Q: The target is a bacterial lysozyme: MKTGQKGIDLIKSYESLELKAYRCPAGVLTVGYGHTGSDVKHNTEITKEKAEELLKKDLASAEMVVNRIQGLNQNQYDALVSFVYNCGSGNFDKSTLKRLVISNPYDPKIREAFGMWIKANGKPMAGLVRRRESEANLYFS

The starting binder is a nanobody, numbered sequentially along its chain: QVQLQESGGGLVQAGGSLRLSCAASGNPFSFYIMGWYRQAPGKEREFVAAIVRDGSAAYADSVKGRFTISRDNAKNTVYLQMNSLKPEDTAVYYCASRFYGYWGQGTQVTVSS

Co-folded model of the target and the binder:
């Protein structure tokens, strides 16, 4: 499967758009919707359209992870791609969220499982609460 | 099914304080995260605060330093202590277990200048 427009729009609503390359707090050259890689130089500048193209390409790794799960509808798929993109495949692989989805993708407890992933540096973050809520709502829409 | 019931709302002067309570009934109060949301007339419902089972909390920027969320898991109750209230805090306040799809009925808070 590929990420639908609902999933793309959700990710864009929670990712800052930067048209000029900058260094993230970890010191990595970054542009667009969080894109990194050898194609990003200190003087790189891109259009909004290129930023969206890069986002769709960058979703491929998250899509590979979620594509291993069978029986998902598009909304469930898009929500999980957003989660993997933001939280990483390692966190997804060990999550209660993945375990519940594999067991039964219609399990109502999946809402709660999204809500377990709201911390940064050991502290719950309001932005992550809202992001997980949006992902859970998309999943069950 | 879980039912959430808010109480403690009312009319208060600016600079005053209120404490909201949210009692949960039905299933055991085991939710990992609980929250408070508010809705002013003509506006969308907005996030106010959330509390995790371990007692750690997150707040909207507009209420940081003035509001404190807490929970008593033994009593299945969540609290919102609201200090230094402002007229812009006027809203219906909802207790929620949003990741489980449960909302309370709401309690009105009105802050007069």

A: All structures and binding changes here are a computer model's predictions, not measurements.

Q: What does G101F do in the binder's CDR3?

A: It is predicted to diminish binding. Gly101 only grazes the target's Arg111, and with phenylalanine there is no reliable docked structure. The loop may need glycine's small size or flexibility.

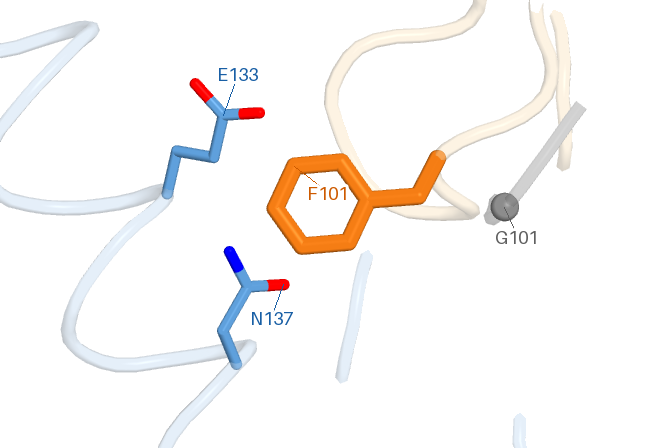
G101F near the target's Glu133 and Asn137, with the old side chain gray, the new one orange and target residues blue. The close-ups each come from a single predicted structure, whose polar contacts are dashed; some don't hold up in repeat predictions, and the text doesn't count them.

Q: And F99I/Y100F, in the same loop?

A: Predicted affinity is lower. The binder's Phe99 nestles among the target's Arg111, Phe114, Gly115, Arg132, Glu133 and Ala136, while its neighbor Tyr100 hydrogen-bonds to the target's Glu112. The variant cannot be placed confidently, and neither mutation can be singled out.

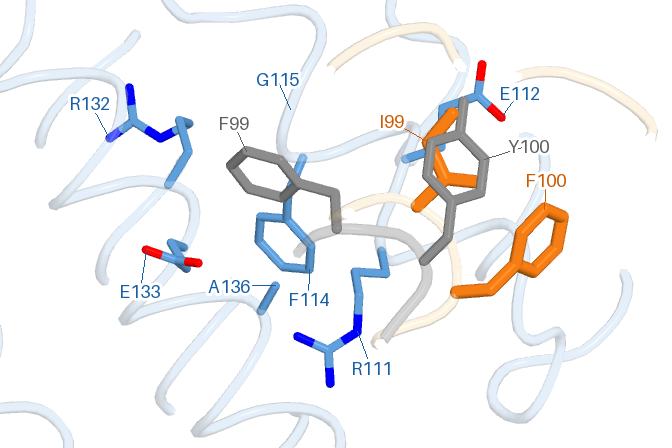
F99I/Y100F with target residues including Arg111, Glu112 and Phe114.

Q: What about D54A in CDR2?

A: The modelled interaction gets weaker. The binder's Asp54 forms a salt bridge with the target's Lys119, which alanine cannot do. No dependable pose emerges, suggesting that this charge pair helps position the loop.

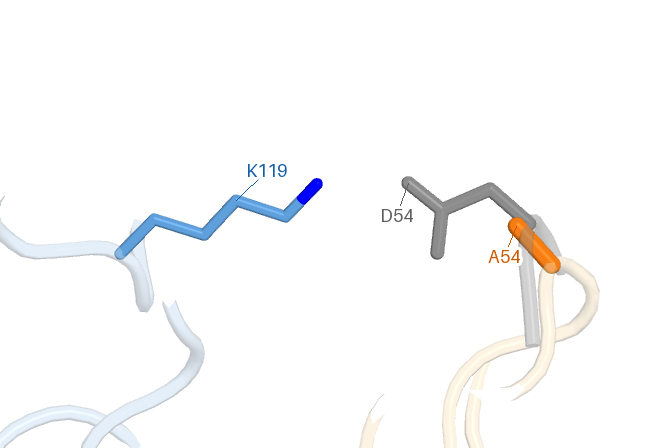
D54A beside the target's Lys119.

Q: How does F99Y fare?

A: It is expected to be a weaker binder. Tyrosine adds only a hydroxyl, yet its docking is uncertain. The target's pocket around Phe114 may lack room or a hydrogen-bond partner for that group.

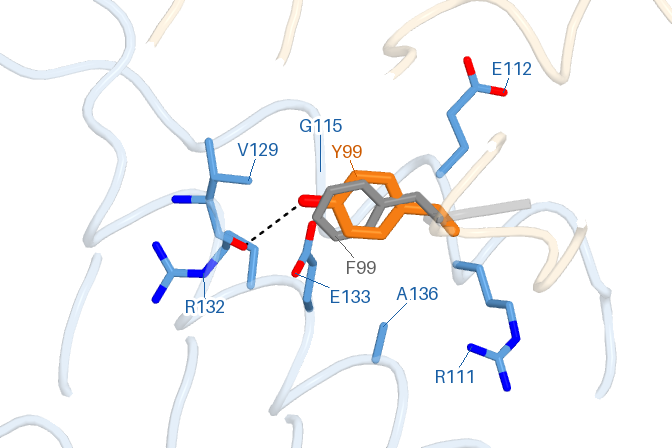
F99Y among target residues including Arg111, Gly115 and Glu133.

Q: What happens with Y32D in CDR1?

A: It is predicted to bind far worse. The binder's Tyr32 rests on the target's Gly115 and Met116, and the variant has no trustworthy pose. Aspartate probably fails to cover that patch, and its charge may be unwelcome near the target's Glu112.

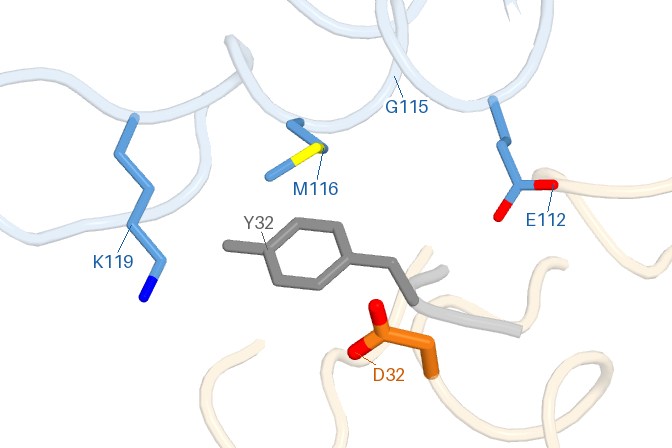
Y32D with the target's Glu112, Gly115, Met116 and Lys119.

Q: What about R98L/Y100F in CDR3?

A: The pair is predicted to boost binding and becomes the baseline. Leu98 gives up arginine's salt bridge to the target's Glu133 but still lies against it. Phe100 loses tyrosine's hydrogen bond to the target's Glu112 and packs on both that residue and Arg111.

The rest of the binder shifts too. Phe29 reaches the target's Lys109, and Phe99 gains a backbone hydrogen bond to the target's Arg111. Ile33 trades the target's Val129 for Gly115, while Tyr32 and Val52 lose contact with its Gly115 and Pro124, respectively. Packing against the carbon stretches of charged side chains may outweigh exposed polar bonds, though neither mutation can take the credit alone.

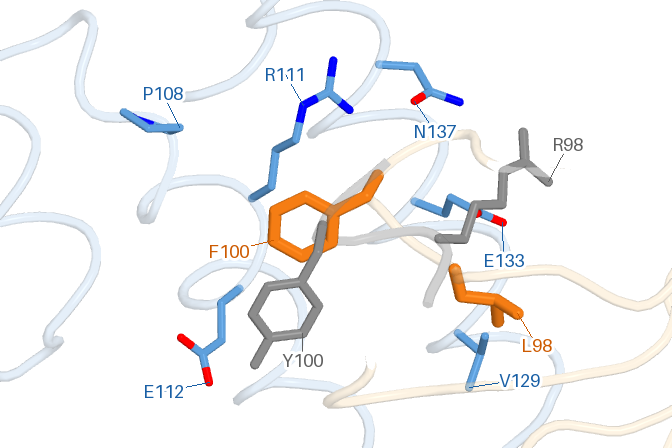
R98L/Y100F with target residues including Arg111, Glu112 and Glu133.

Q: What does F99I do by itself on this baseline?

A: Predicted affinity falls sharply. Phe99 fills the target's pocket and makes backbone hydrogen bonds to its Arg111 and Glu133, whereas the isoleucine variant finds no convincing pose. A branched side chain seemingly cannot replace the flat ring, however hydrophobic it is.

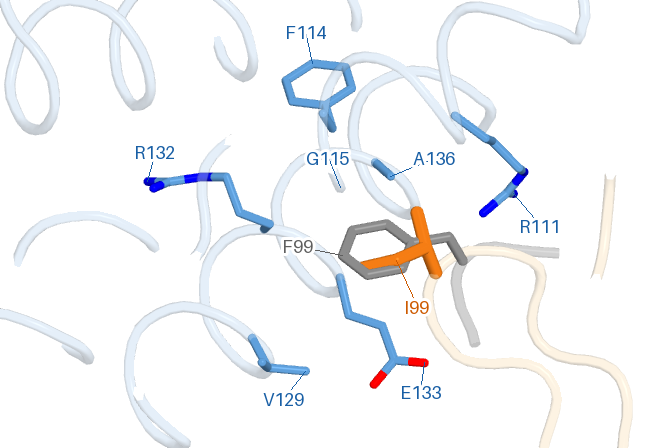
F99I among target residues including Arg111, Phe114 and Arg132.

Q: And A58I in CDR2?

A: It is expected to be a much stronger binder, and it is carried forward with R98L/Y100F. Alanine touches the target's Pro124 and Met125, and isoleucine extends to Ala126 as well, plausibly covering this nonpolar loop more fully.

The binder's Phe29, Tyr32 and Ile33 also pick up the target's Pro108, Gly115 and Ile118, respectively. In the framework, Tyr37 loses its hydrogen bond to the target's Glu133, and Phe47 leaves the target's Ala126.

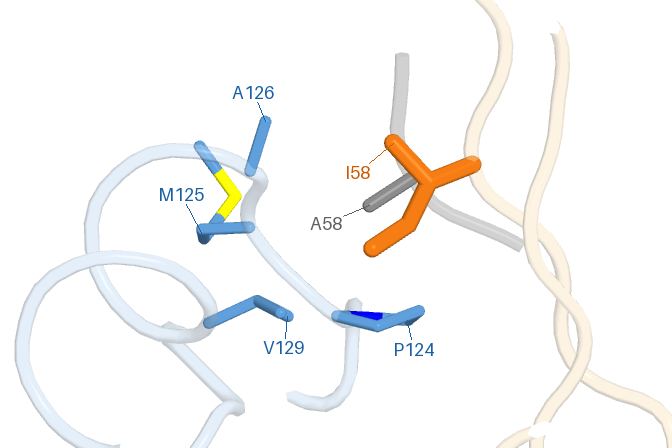
A58I with the target's Pro124, Met125, Ala126 and Val129.

Q: How does F99Y do with Ile58 in place?

A: The modelled interaction gets much weaker. Phe99 now also touches the target's Val129, but tyrosine again leaves the docking unresolved. The pocket appears to reject the hydroxyl in both backgrounds.

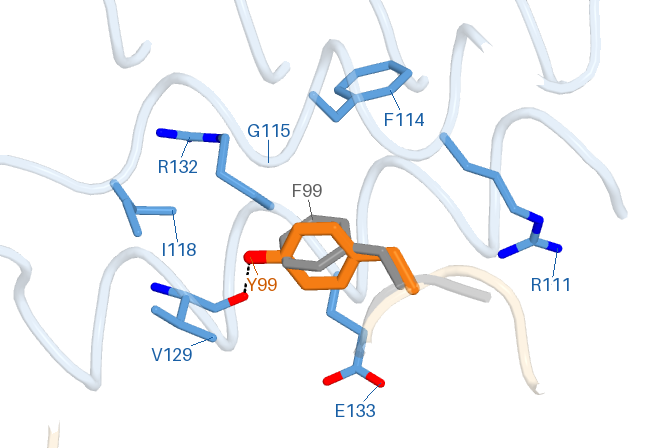
F99Y among target residues including Phe114, Ile118 and Val129.

Q: What about I58V?

A: It is predicted to bind far worse. Valine touches the same target residues, Pro124, Met125 and Ala126, although the binder's Ile33 loses the target's Ile118. The contacts hardly explain so large a drop; isoleucine's extra carbon may simply give a closer fit.

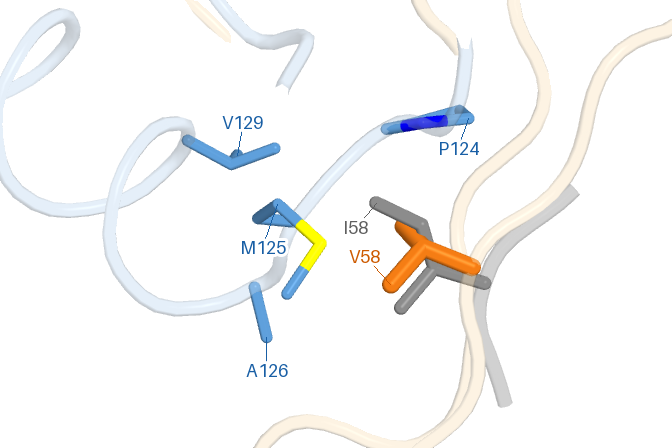
I58V with the target's Pro124, Met125, Ala126 and Val129.

Q: What does F100L do?

A: Predicted affinity is much lower. Leucine keeps phenylalanine's contact with the target's Glu112 but loses Arg111. The binder also loses Phe99's backbone bond to that arginine, Arg53's salt bridge to the glutamate and Ile33's contact with the target's Ile118, while Tyr32 gains a backbone bond to the glutamate. The ring may brace the surrounding interface.

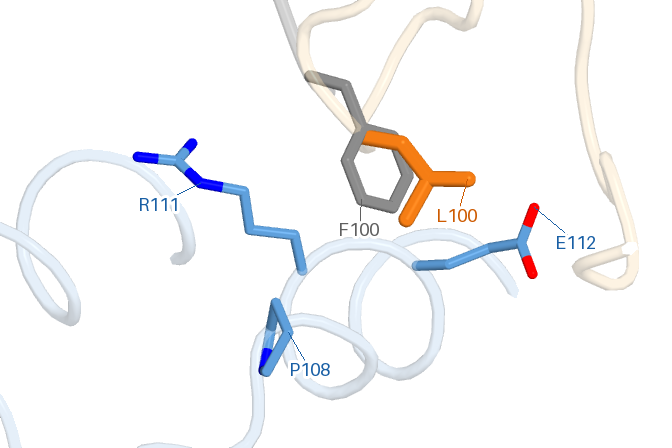
F100L with the target's Pro108, Arg111 and Glu112.

Q: And F99Q?

A: It is predicted to diminish binding greatly, and no credible pose remains. Glutamine is flexible and polar, so it probably cannot reproduce the ring's packing against the target's Phe114 and Gly115.

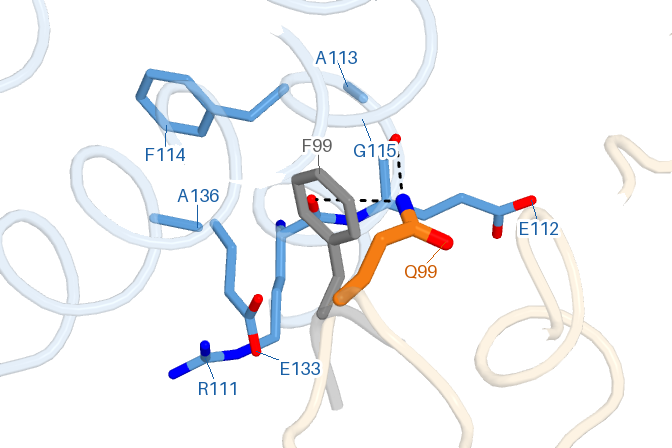
F99Q among target residues including Arg111, Phe114 and Gly115.

Q: What about F29I/F100I, spanning CDR1 and CDR3?

A: This variant is expected to be a much weaker binder. In the baseline, Phe29 covers the target's Pro108 and Lys109, and Phe100 its Arg111 and Glu112. Removing both rings leaves the binder's placement uncertain. That fits the leucine result at position 100 but says little about position 29 alone.

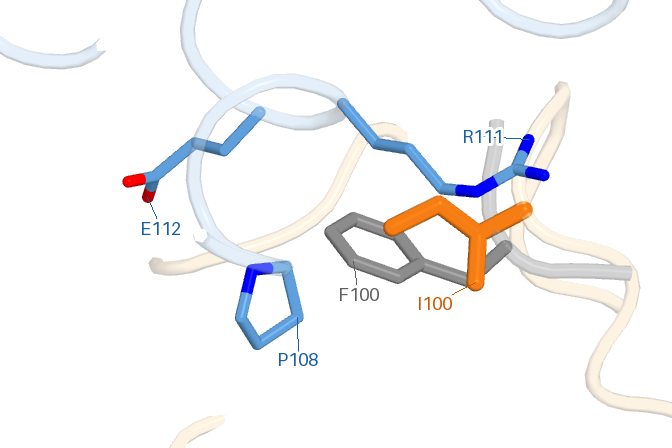
F100I, laid onto the baseline's pose, with the target's Pro108, Arg111 and Glu112.

Q: How does R53L in CDR2 fare?

A: The modelled interaction weakens substantially. The binder's Arg53 forms a salt bridge with the target's Glu112, while leucine makes no lasting contact. This position seems to need arginine's reach and positive charge.

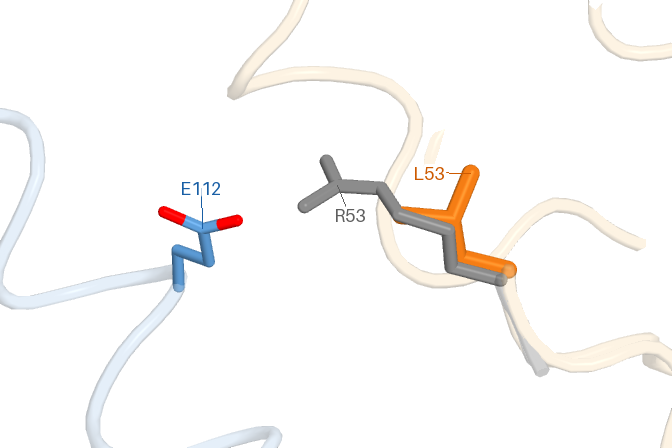
R53L near the target's Glu112.

Q: What happens with F100H?

A: Predicted affinity drops steeply. Histidine keeps the contact with the target's Arg111 but loses Glu112, and the binder's Phe99 slips off the target's Phe114. A smaller, more polar ring apparently cannot span both residues as phenylalanine does.

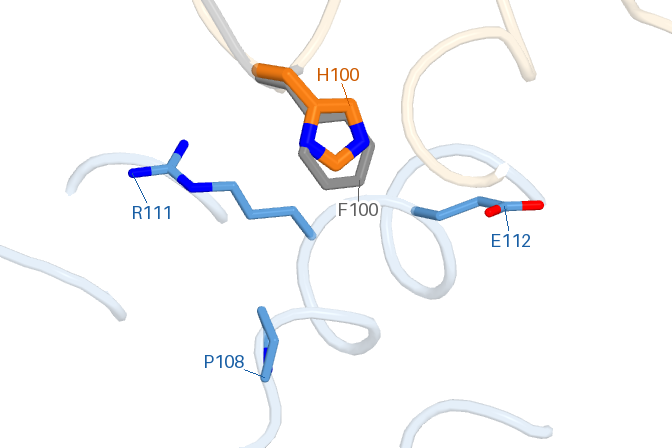
F100H with the target's Pro108, Arg111 and Glu112.

Q: And R53A/S56Y in CDR2?

A: It is predicted to bind much worse, with no reliable pose. Alanine cannot keep the salt bridge to the target's Glu112, and tyrosine adds bulk where serine touches the target's Pro124. Given R53L, the lost arginine could be enough, so the tyrosine's own effect is unknown.

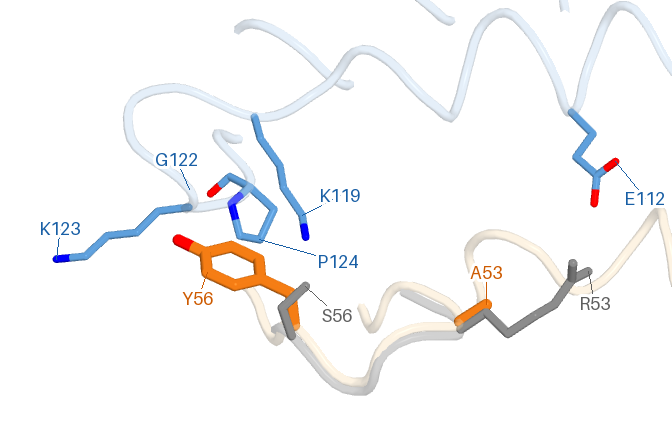
R53A/S56Y, laid onto the baseline's pose, with target residues including Glu112, Lys119 and Pro124.

Q: What does F29Y do?

A: Predicted affinity is essentially unchanged, so the baseline keeps Phe29. Tyrosine preserves the packing on the target's Pro108 and Lys109 and also touches Glu112. The hydroxyl seems to be accommodated without benefit.

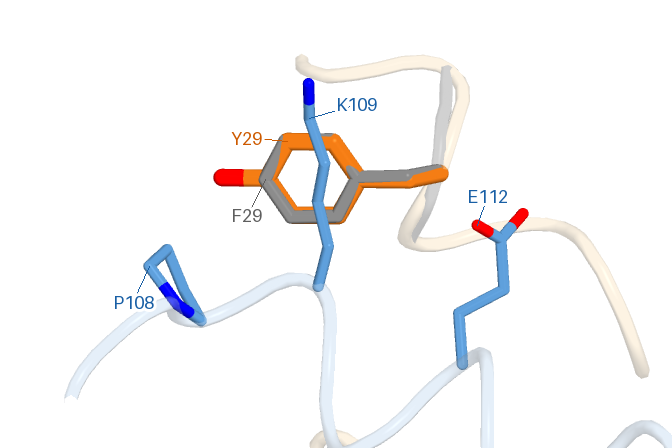
F29Y with the target's Pro108, Lys109 and Glu112.

Q: What about F29Y/F99W?

A: The modelled interaction gets far weaker, and the docking becomes uncertain. Since F29Y alone is about neutral, tryptophan is the likely cause. Its double ring may be too large for the pocket lined by the target's Arg111, Phe114 and Arg132.

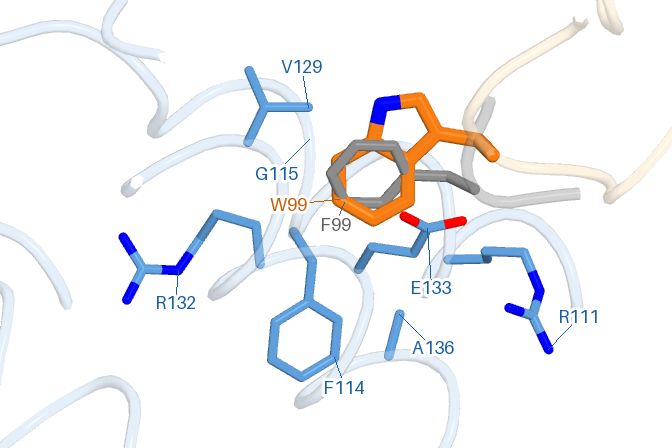
F99W among target residues including Arg111, Phe114 and Arg132.

Q: Which design comes out best overall?

A: The one carrying A58I/R98L/Y100F, which has a confidently modelled interface and is predicted to bind far better than the start.

Its sequence is: QVQLQESGGGLVQAGGSLRLSCAASGNPFSFYIMGWYRQAPGKEREFVAAIVRDGSAIYADSVKGRFTISRDNAKNTVYLQMNSLKPEDTAVYYCASLFFGYWGQGTQVTVSS

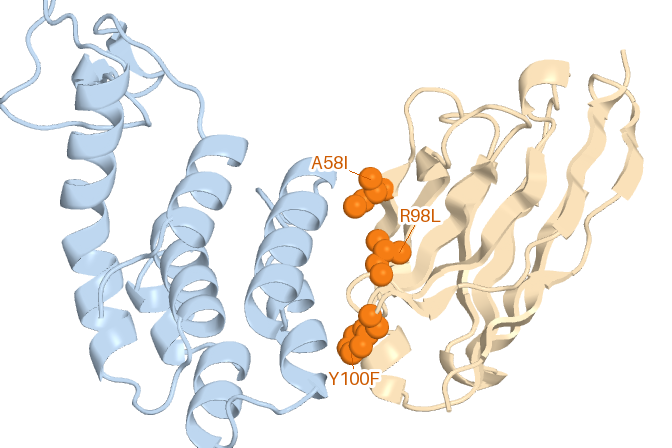
The final complex, with the target pale blue, the binder pale orange and side chains that differ from the start as orange spheres.

Q: What does this target want from a binder?

A: The predictions favor phenylalanine at binder position 99, seated among the target's Arg111, Phe114, Gly115, Val129, Arg132 and Glu133, with backbone hydrogen bonds holding the loop. They favor another phenylalanine at 100, across the target's Arg111 and Glu112, introduced together with Leu98. Isoleucine at 58 suits the target's loop from Pro124 to Ala126.

Around these, the preferred binder keeps Tyr32 over the target's Gly115 and Met116, and either phenylalanine or tyrosine at 29 against its Pro108 and Lys109. Charge also appears to matter, with the binder's Arg53 and Asp54 pairing with the target's Glu112 and Lys119, respectively.

The predictions argue against branched, polar or larger replacements at 99, leucine or histidine at 100, smaller side chains at 58, aspartate at 32, a bulky ring at 101, and removing the charge at 53 or 54.